The surface covered by this nanobody (VHH) lay on a DUF3870 domain-containing protein from Actinomycetes, of which the sequence below may be a single domain. It ran from a patch of strands across several loops to the neighboring helices, and it mixed hydrophobic side chains with many acidic ones.

Target sequence: MIVAEVQPVHWDTAPVAKRDSIIVIGYARVAAGAAAHAVQEHLAISLRIDRETHVVTEVDSTAATGLVRRWLAELLTGVDFSADITPLLAEIETAYLGHGNGAIRQAIGDAWRRYAARAAK

Starting nanobody: QVQLQESGGGLVQAGGSLRLSCAASGFTFSDYRMGWYRQAPGKEREFVAAINGDSRANYADSVKGRFTISRDNAKNTVYLQMNSLKPEDTAVYYCAAAREGSSRGFAYWGQGTQVTVSS

All structures and binding outcomes described here were computed, not measured. Residues were numbered sequentially along each chain, without an antibody numbering scheme.

In the starting model, binder Arg33 (CDR1), Tyr37 (framework) and Phe106 (CDR3) gathered around target loop residues Thr77 and Gly78. CDR2 lay along target Asp50, Glu52 and Thr53, while CDR3 reached the helix bearing target Pro87 and Leu88. Each trial was made from, and compared with, the baseline, meaning the best design up to that point.

Trial 1, Gly105→Ile in CDR3, was disfavored by the calculation. The glycine had lightly brushed target Leu75, Thr77, Gly78 and Val79, and the isoleucine variant could not be placed on the target with confidence. A branched side chain probably needed more room than there was beside this loop. The starting design remained the baseline.

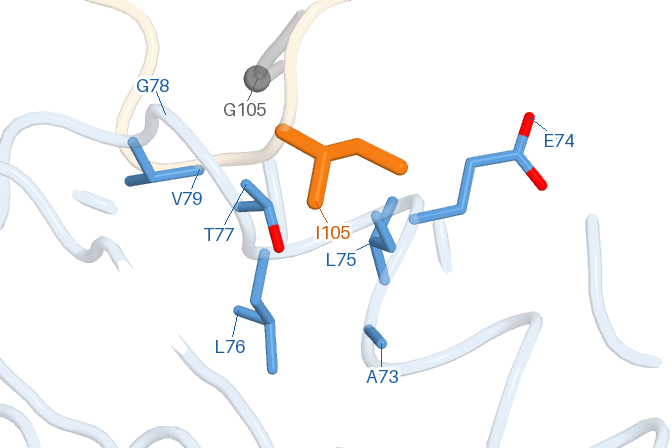
Gly105→Ile laid onto the baseline pose near target Leu75, Thr77 and Gly78, with the old residue gray, the new one orange and target residues blue. The close-ups each come from a single predicted structure, whose polar contacts are dashed; the text goes by what most predictions agree on, which may be fewer bonds.

In trial 2, Asn58→Arg in CDR2 decreased predicted affinity. The asparagine had rested against target Asp50. Arginine might seem a natural partner for that acid, but no reliable complex emerged, suggesting that its bulk outweighed any charge attraction.

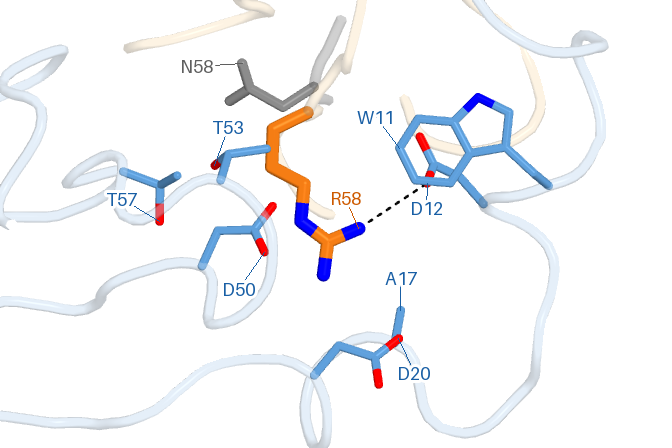
Asn58→Arg with target residues including Asp20, Asp50, Thr53 and Thr57.

Trial 3 combined Arg33→Ser/Ser103→Tyr, and the calculation disfavored the pair. Binder Arg33 had hydrogen-bonded to the backbone of target Gly78, while binder Ser103 had leaned on target Pro87 and bonded to the Leu88 backbone. The variant's placement was uncertain. Lost reach at position 33 or added bulk at 103 could have been responsible.

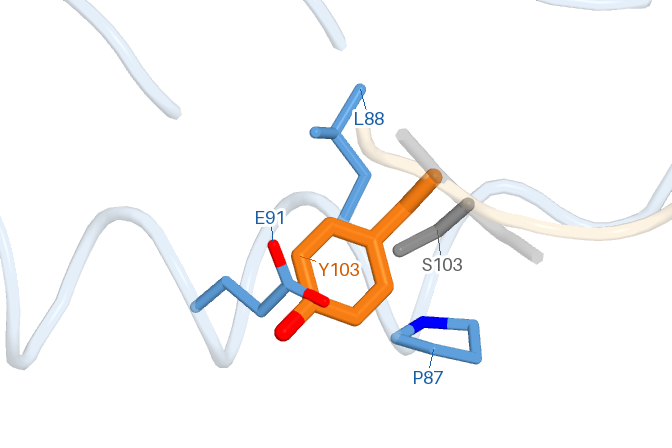
Ser103→Tyr laid onto the baseline pose beside target Pro87, Leu88 and Glu91.

With Ser103→Gly/Arg104→Leu in trial 4, predicted affinity increased. Glycine gave up the serine's hydrogen bond and made only faint contact with target Val79, Asp84, Ile85 and Leu88. Next door in CDR3, the arginine had merely grazed target Val79 and Glu91, whereas leucine settled against Pro87 and Leu88. Covering this nonpolar part of the helix plausibly repaid the lost bond, though the trial did not separate the edits. Both were carried into the new baseline.

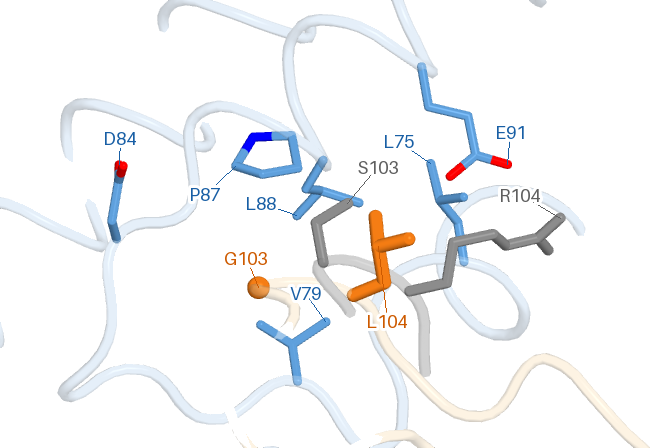
Ser103→Gly/Arg104→Leu with target Val79, Asp84, Pro87, Leu88 and Glu91.

Trial 5, Arg33→Lys/Leu104→Gly, was strongly disfavored by the calculation. In the baseline, binder Arg33 had lain against target Val55 as well as bonding to Gly78, and binder Leu104 had covered target Pro87 and Leu88. No trustworthy pose was found, perhaps because two separate footholds were disturbed at once.

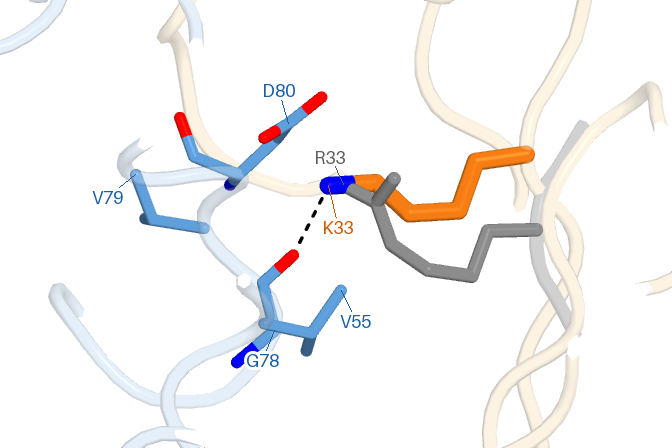
Arg33→Lys beside target Val55, Gly78, Val79 and Asp80.

Arg56→Asp/Gly105→Ala, in trial 6, brought a large decrease in predicted affinity. Arg56 of CDR2 had donated a hydrogen bond to the backbone of target Glu52. An aspartate side chain could not do the same and would bring negative charge to an acidic region, while alanine might crowd the target loop that binder Gly105 had skimmed. Without a dependable pose, both explanations remained inferences.

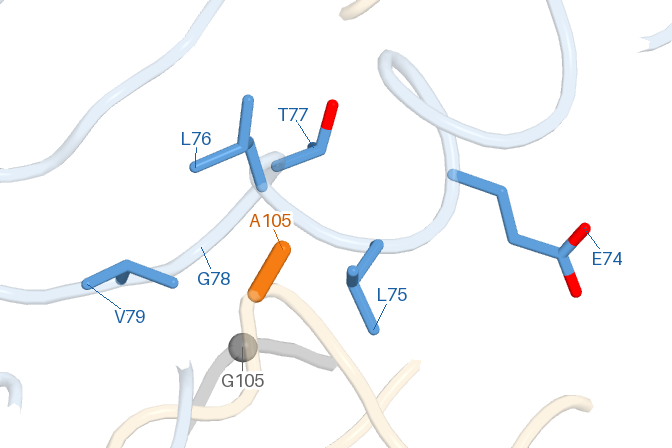
Gly105→Ala laid onto the baseline pose along target Glu74 through Val79.

Trial 7 made the CDR3 edit Ala98→Ser, which the calculation disfavored. Both side chains only just reached target Gly78. Elsewhere, binder Arg33 gained a salt bridge to target Asp80, and binder Glu100 no longer sat close to that like charge. These changes looked helpful, so the contacts did not explain the result.

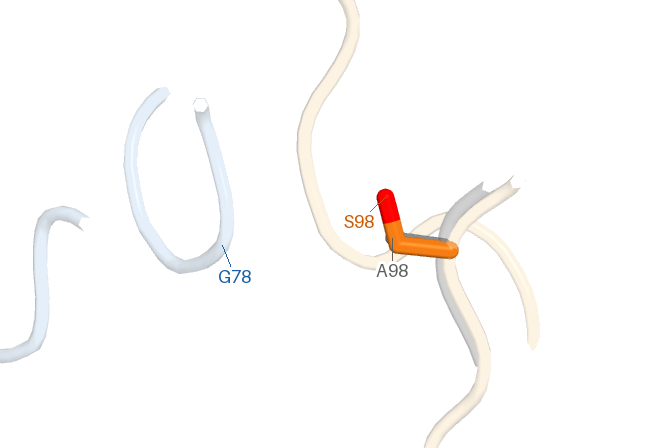
Ala98→Ser next to target Gly78.

In trial 8, Arg33→Lys alone sharply decreased predicted affinity. The arginine had contacted target Val55 and the Gly78 backbone, but the lysine variant had no well-defined binding mode. Since lysine kept the positive charge, the position probably depended on arginine's longer reach or its flat, hydrogen-bonding guanidinium group.

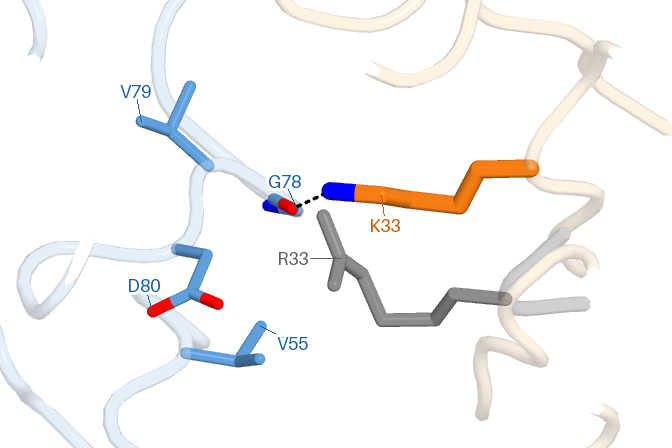
Arg33→Lys with target Val55 and the loop residues Gly78, Val79 and Asp80.

Leu104→Lys, trial 9, was disfavored by the calculation. Lysine kept the contact with target Pro87 and added a salt bridge to Glu91, but lost the leucine's packing against target Leu88. Surface salt bridges compete with water, and this one was apparently worth less than the hydrophobic contact.

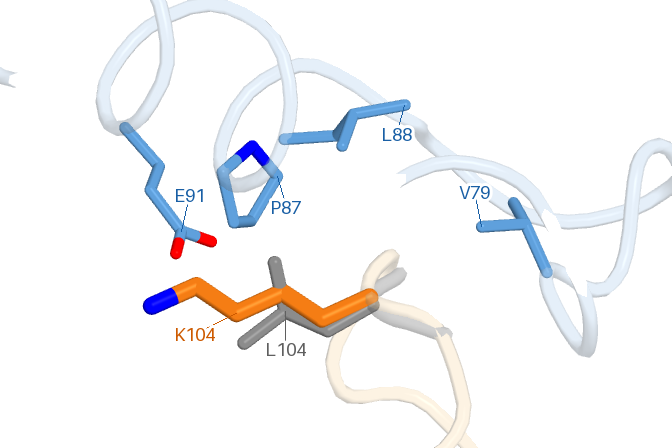
Leu104→Lys among target Val79, Pro87, Leu88 and Glu91.

Trial 10 tested Leu104→Gly alone, and predicted affinity decreased. With the side chain that had covered target Pro87 and Leu88 removed, the complex could not be modelled confidently. This supported a role for leucine's nonpolar bulk, although a more flexible CDR3 may also have contributed.

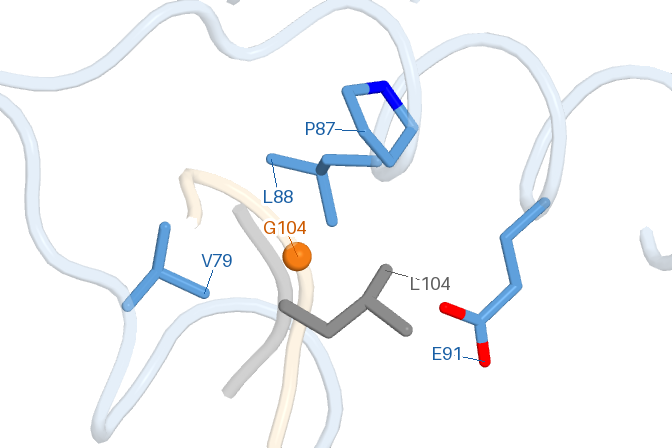
Leu104→Gly with target Val79, Pro87, Leu88 and Glu91.

For Asn58→Thr/Phe106→Leu in trial 11, predicted affinity decreased greatly. Binder Phe106 had lain over target Thr77 and Gly78, sharing a backbone hydrogen bond with Thr77, and binder Asn58 had met target Asp50. The new contacts could not be established. Either losing the aromatic ring or branching close to the backbone at position 58 might have spoiled the fit.

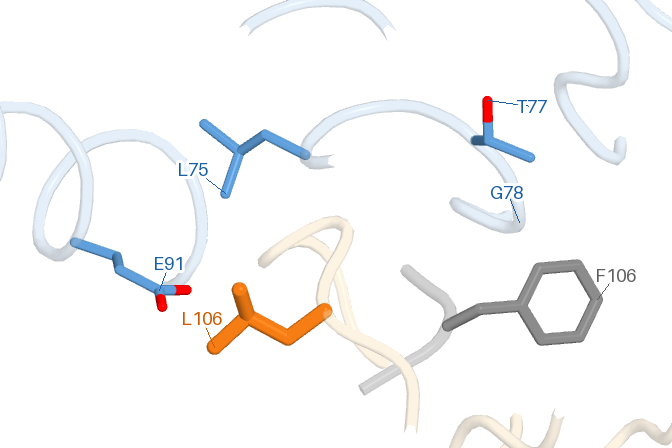
Phe106→Leu laid onto the baseline pose near target Leu75, Thr77, Gly78 and Glu91.

Trial 12, Asn58→Ala, was strongly favored by the calculation. Alanine sat against target Asp50 as asparagine had, and the differences appeared elsewhere. Binder Tyr37 gained hydrogen bonds to both the backbone and side chain of target Thr77, and binder Glu44 formed a salt bridge with target Arg70. In exchange, binder Arg33 lost its contact with target Val55, and binder Phe106 lost its packing and backbone bond with target Thr77. The smaller side chain seemingly let the nanobody resettle and engage its framework more fully. The edit joined Gly103 and Leu104 in the baseline.

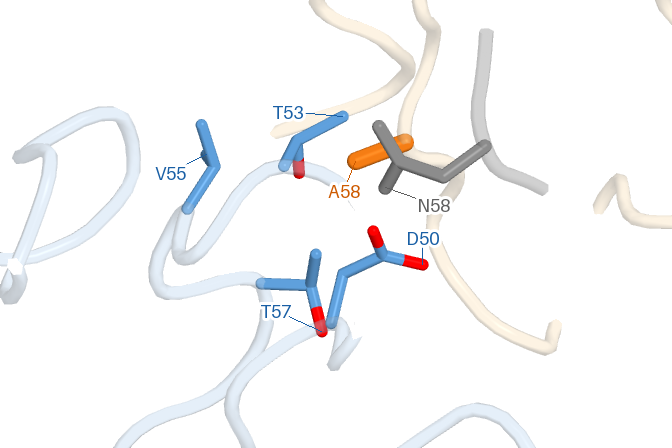
Asn58→Ala beside target Asp50, Thr53, Val55 and Thr57.

Trial 13 paired Arg33→Asn/Ala57→Lys and produced a steep decrease in predicted affinity. The calculation gave no convincing arrangement of the two chains. Asparagine was probably too short to keep the arginine's bond to target Gly78, and lysine added length in CDR2 where alanine had scarcely met target Asp50 and Thr53. Their separate effects were unknown.

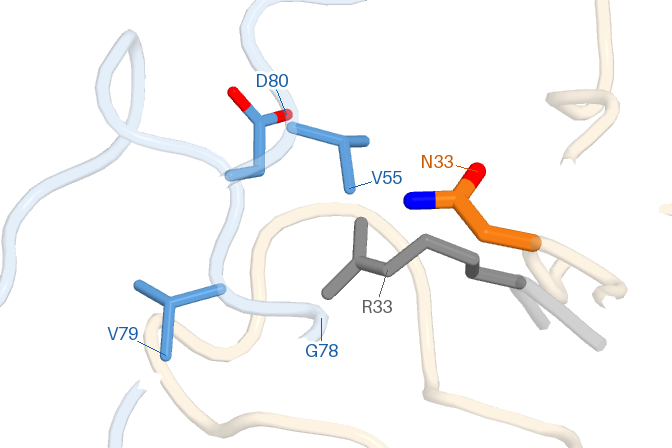
Arg33→Asn with target Val55, Gly78, Val79 and Asp80.

In trial 14, Gly103→Ala was disfavored by the calculation. Glycine's glancing contacts gave way to firmer contact with target Ile85, and binder Asp61 came against target Arg48. However, binder Leu104 lost its packing with target Leu88. As in trial 9, the new contacts seemed not to make up for that loss.

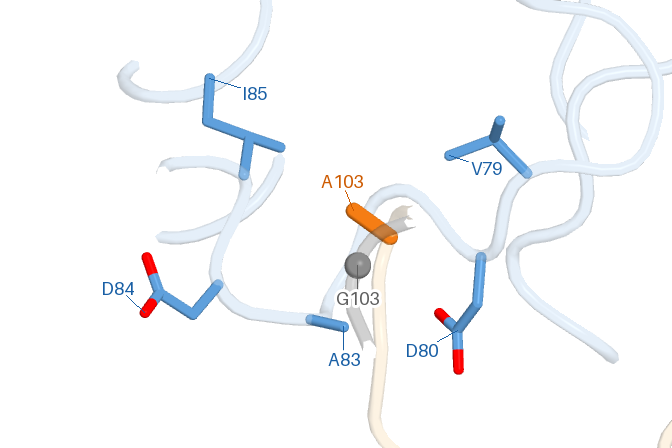
Gly103→Ala near target Val79, Asp80, Ala83, Asp84 and Ile85.

Ser102→Arg in CDR3, trial 15, decreased predicted affinity by a wide margin. Serine had made slight contact with target Asp84 and Pro87, and arginine only brushed Pro87, forming no salt bridge. So small a change in contacts did not account for the size of the drop.

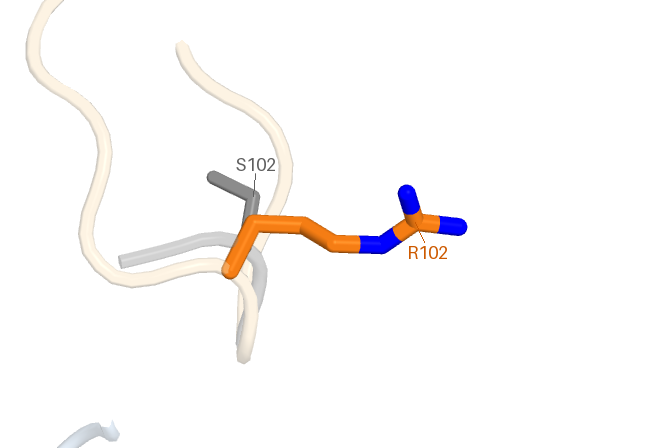
Ser102→Arg, with no target residue close enough to be drawn.

Trial 16 introduced Gly103→Tyr/Leu104→Glu, which the calculation heavily disfavored. The binding geometry was left unresolved. Tyrosine may have been too large for the space glycine occupied near target Ala83 through Ile85. Glutamate also replaced the nonpolar partner of target Pro87 and Leu88 with a charge that target Glu91 could repel.

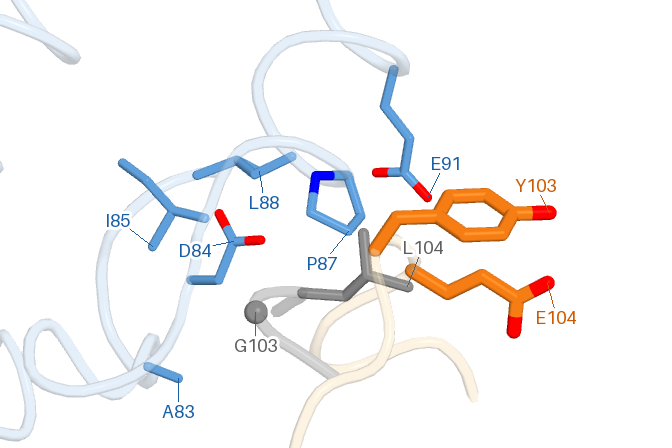
Gly103→Tyr/Leu104→Glu laid onto the baseline pose near target Asp84, Ile85, Pro87, Leu88 and Glu91.

With Ala57→Ile in trial 17, predicted affinity decreased sharply. Alanine had been in marginal contact with target Asp50 and Thr53, and the variant could not be positioned reliably. A bulky side chain may have crowded the interface or altered the shape of CDR2.

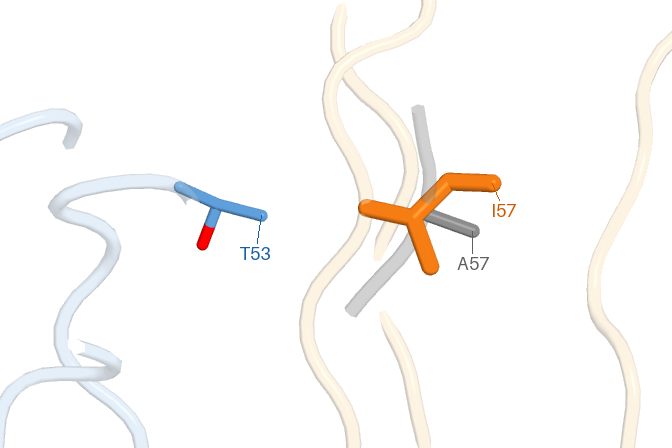
Ala57→Ile next to target Thr53.

Trial 18, Ala58→Val/Leu104→Asp, was strongly disfavored by the calculation. No credible pose showed what became of the contacts with target Asp50, Pro87 and Leu88. Valine restored bulk at binder position 58 and aspartate offered a charge to a hydrophobic patch, so either could have contributed.

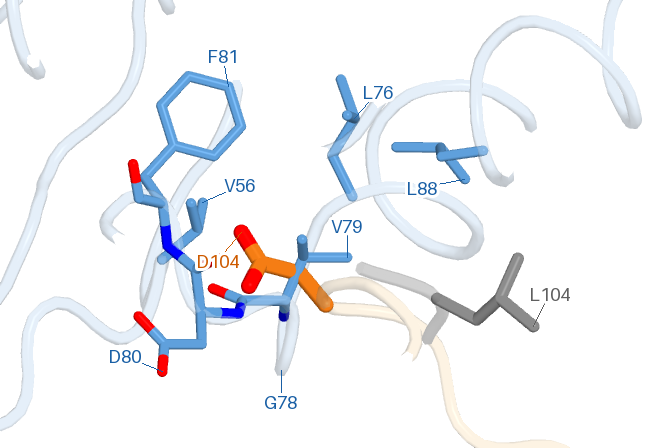
Leu104→Asp laid onto the baseline pose with target residues including Val79, Asp80, Phe81 and Leu88.

The best design overall was that of trial 12, carrying Asn58→Ala/Ser103→Gly/Arg104→Leu. The calculation strongly favored it over the start, and its interface was predicted with moderate confidence.

Final nanobody: QVQLQESGGGLVQAGGSLRLSCAASGFTFSDYRMGWYRQAPGKEREFVAAINGDSRAAYADSVKGRFTISRDNAKNTVYLQMNSLKPEDTAVYYCAAAREGSGLGFAYWGQGTQVTVSS

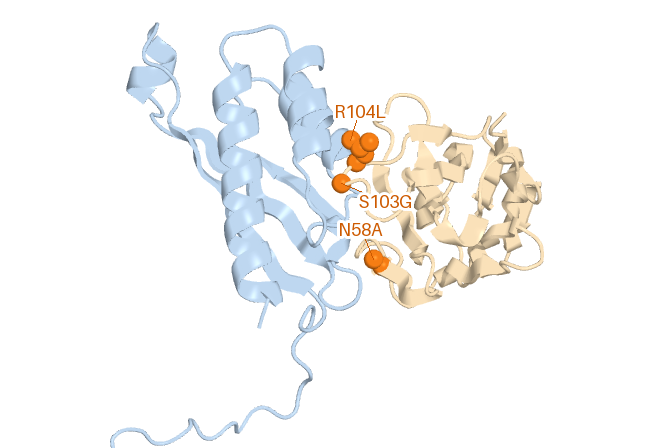
The whole final complex, with the target pale blue, the binder pale orange and the side chains that differ from the start as orange spheres.

Taken together, the predictions favored a binder that held the target's Thr77–Gly78 loop with an arginine at position 33 and covered target Pro87 and Leu88 with a leucine at 104. Binder Tyr37, Phe47 and Phe106 surrounded the same loop with aromatic side chains, and binder Arg56 bonded to the backbone of target Glu52. Framework residues Glu44, Asp61 and Lys64 formed salt bridges with target Arg70, Arg48 and Asp20, respectively. None of these supporting residues was edited alone, so their roles rested on the modelled contacts.

Around those contacts, the predictions favored small residues: alanine at binder positions 57, 58 and 98, serine at 102, and glycine at 103 and 105. They disfavored enlarging these residues, replacing Arg33 even with lysine, and trading the hydrophobic side chain at 104 for glycine or a charge, even a charge that gained a salt bridge.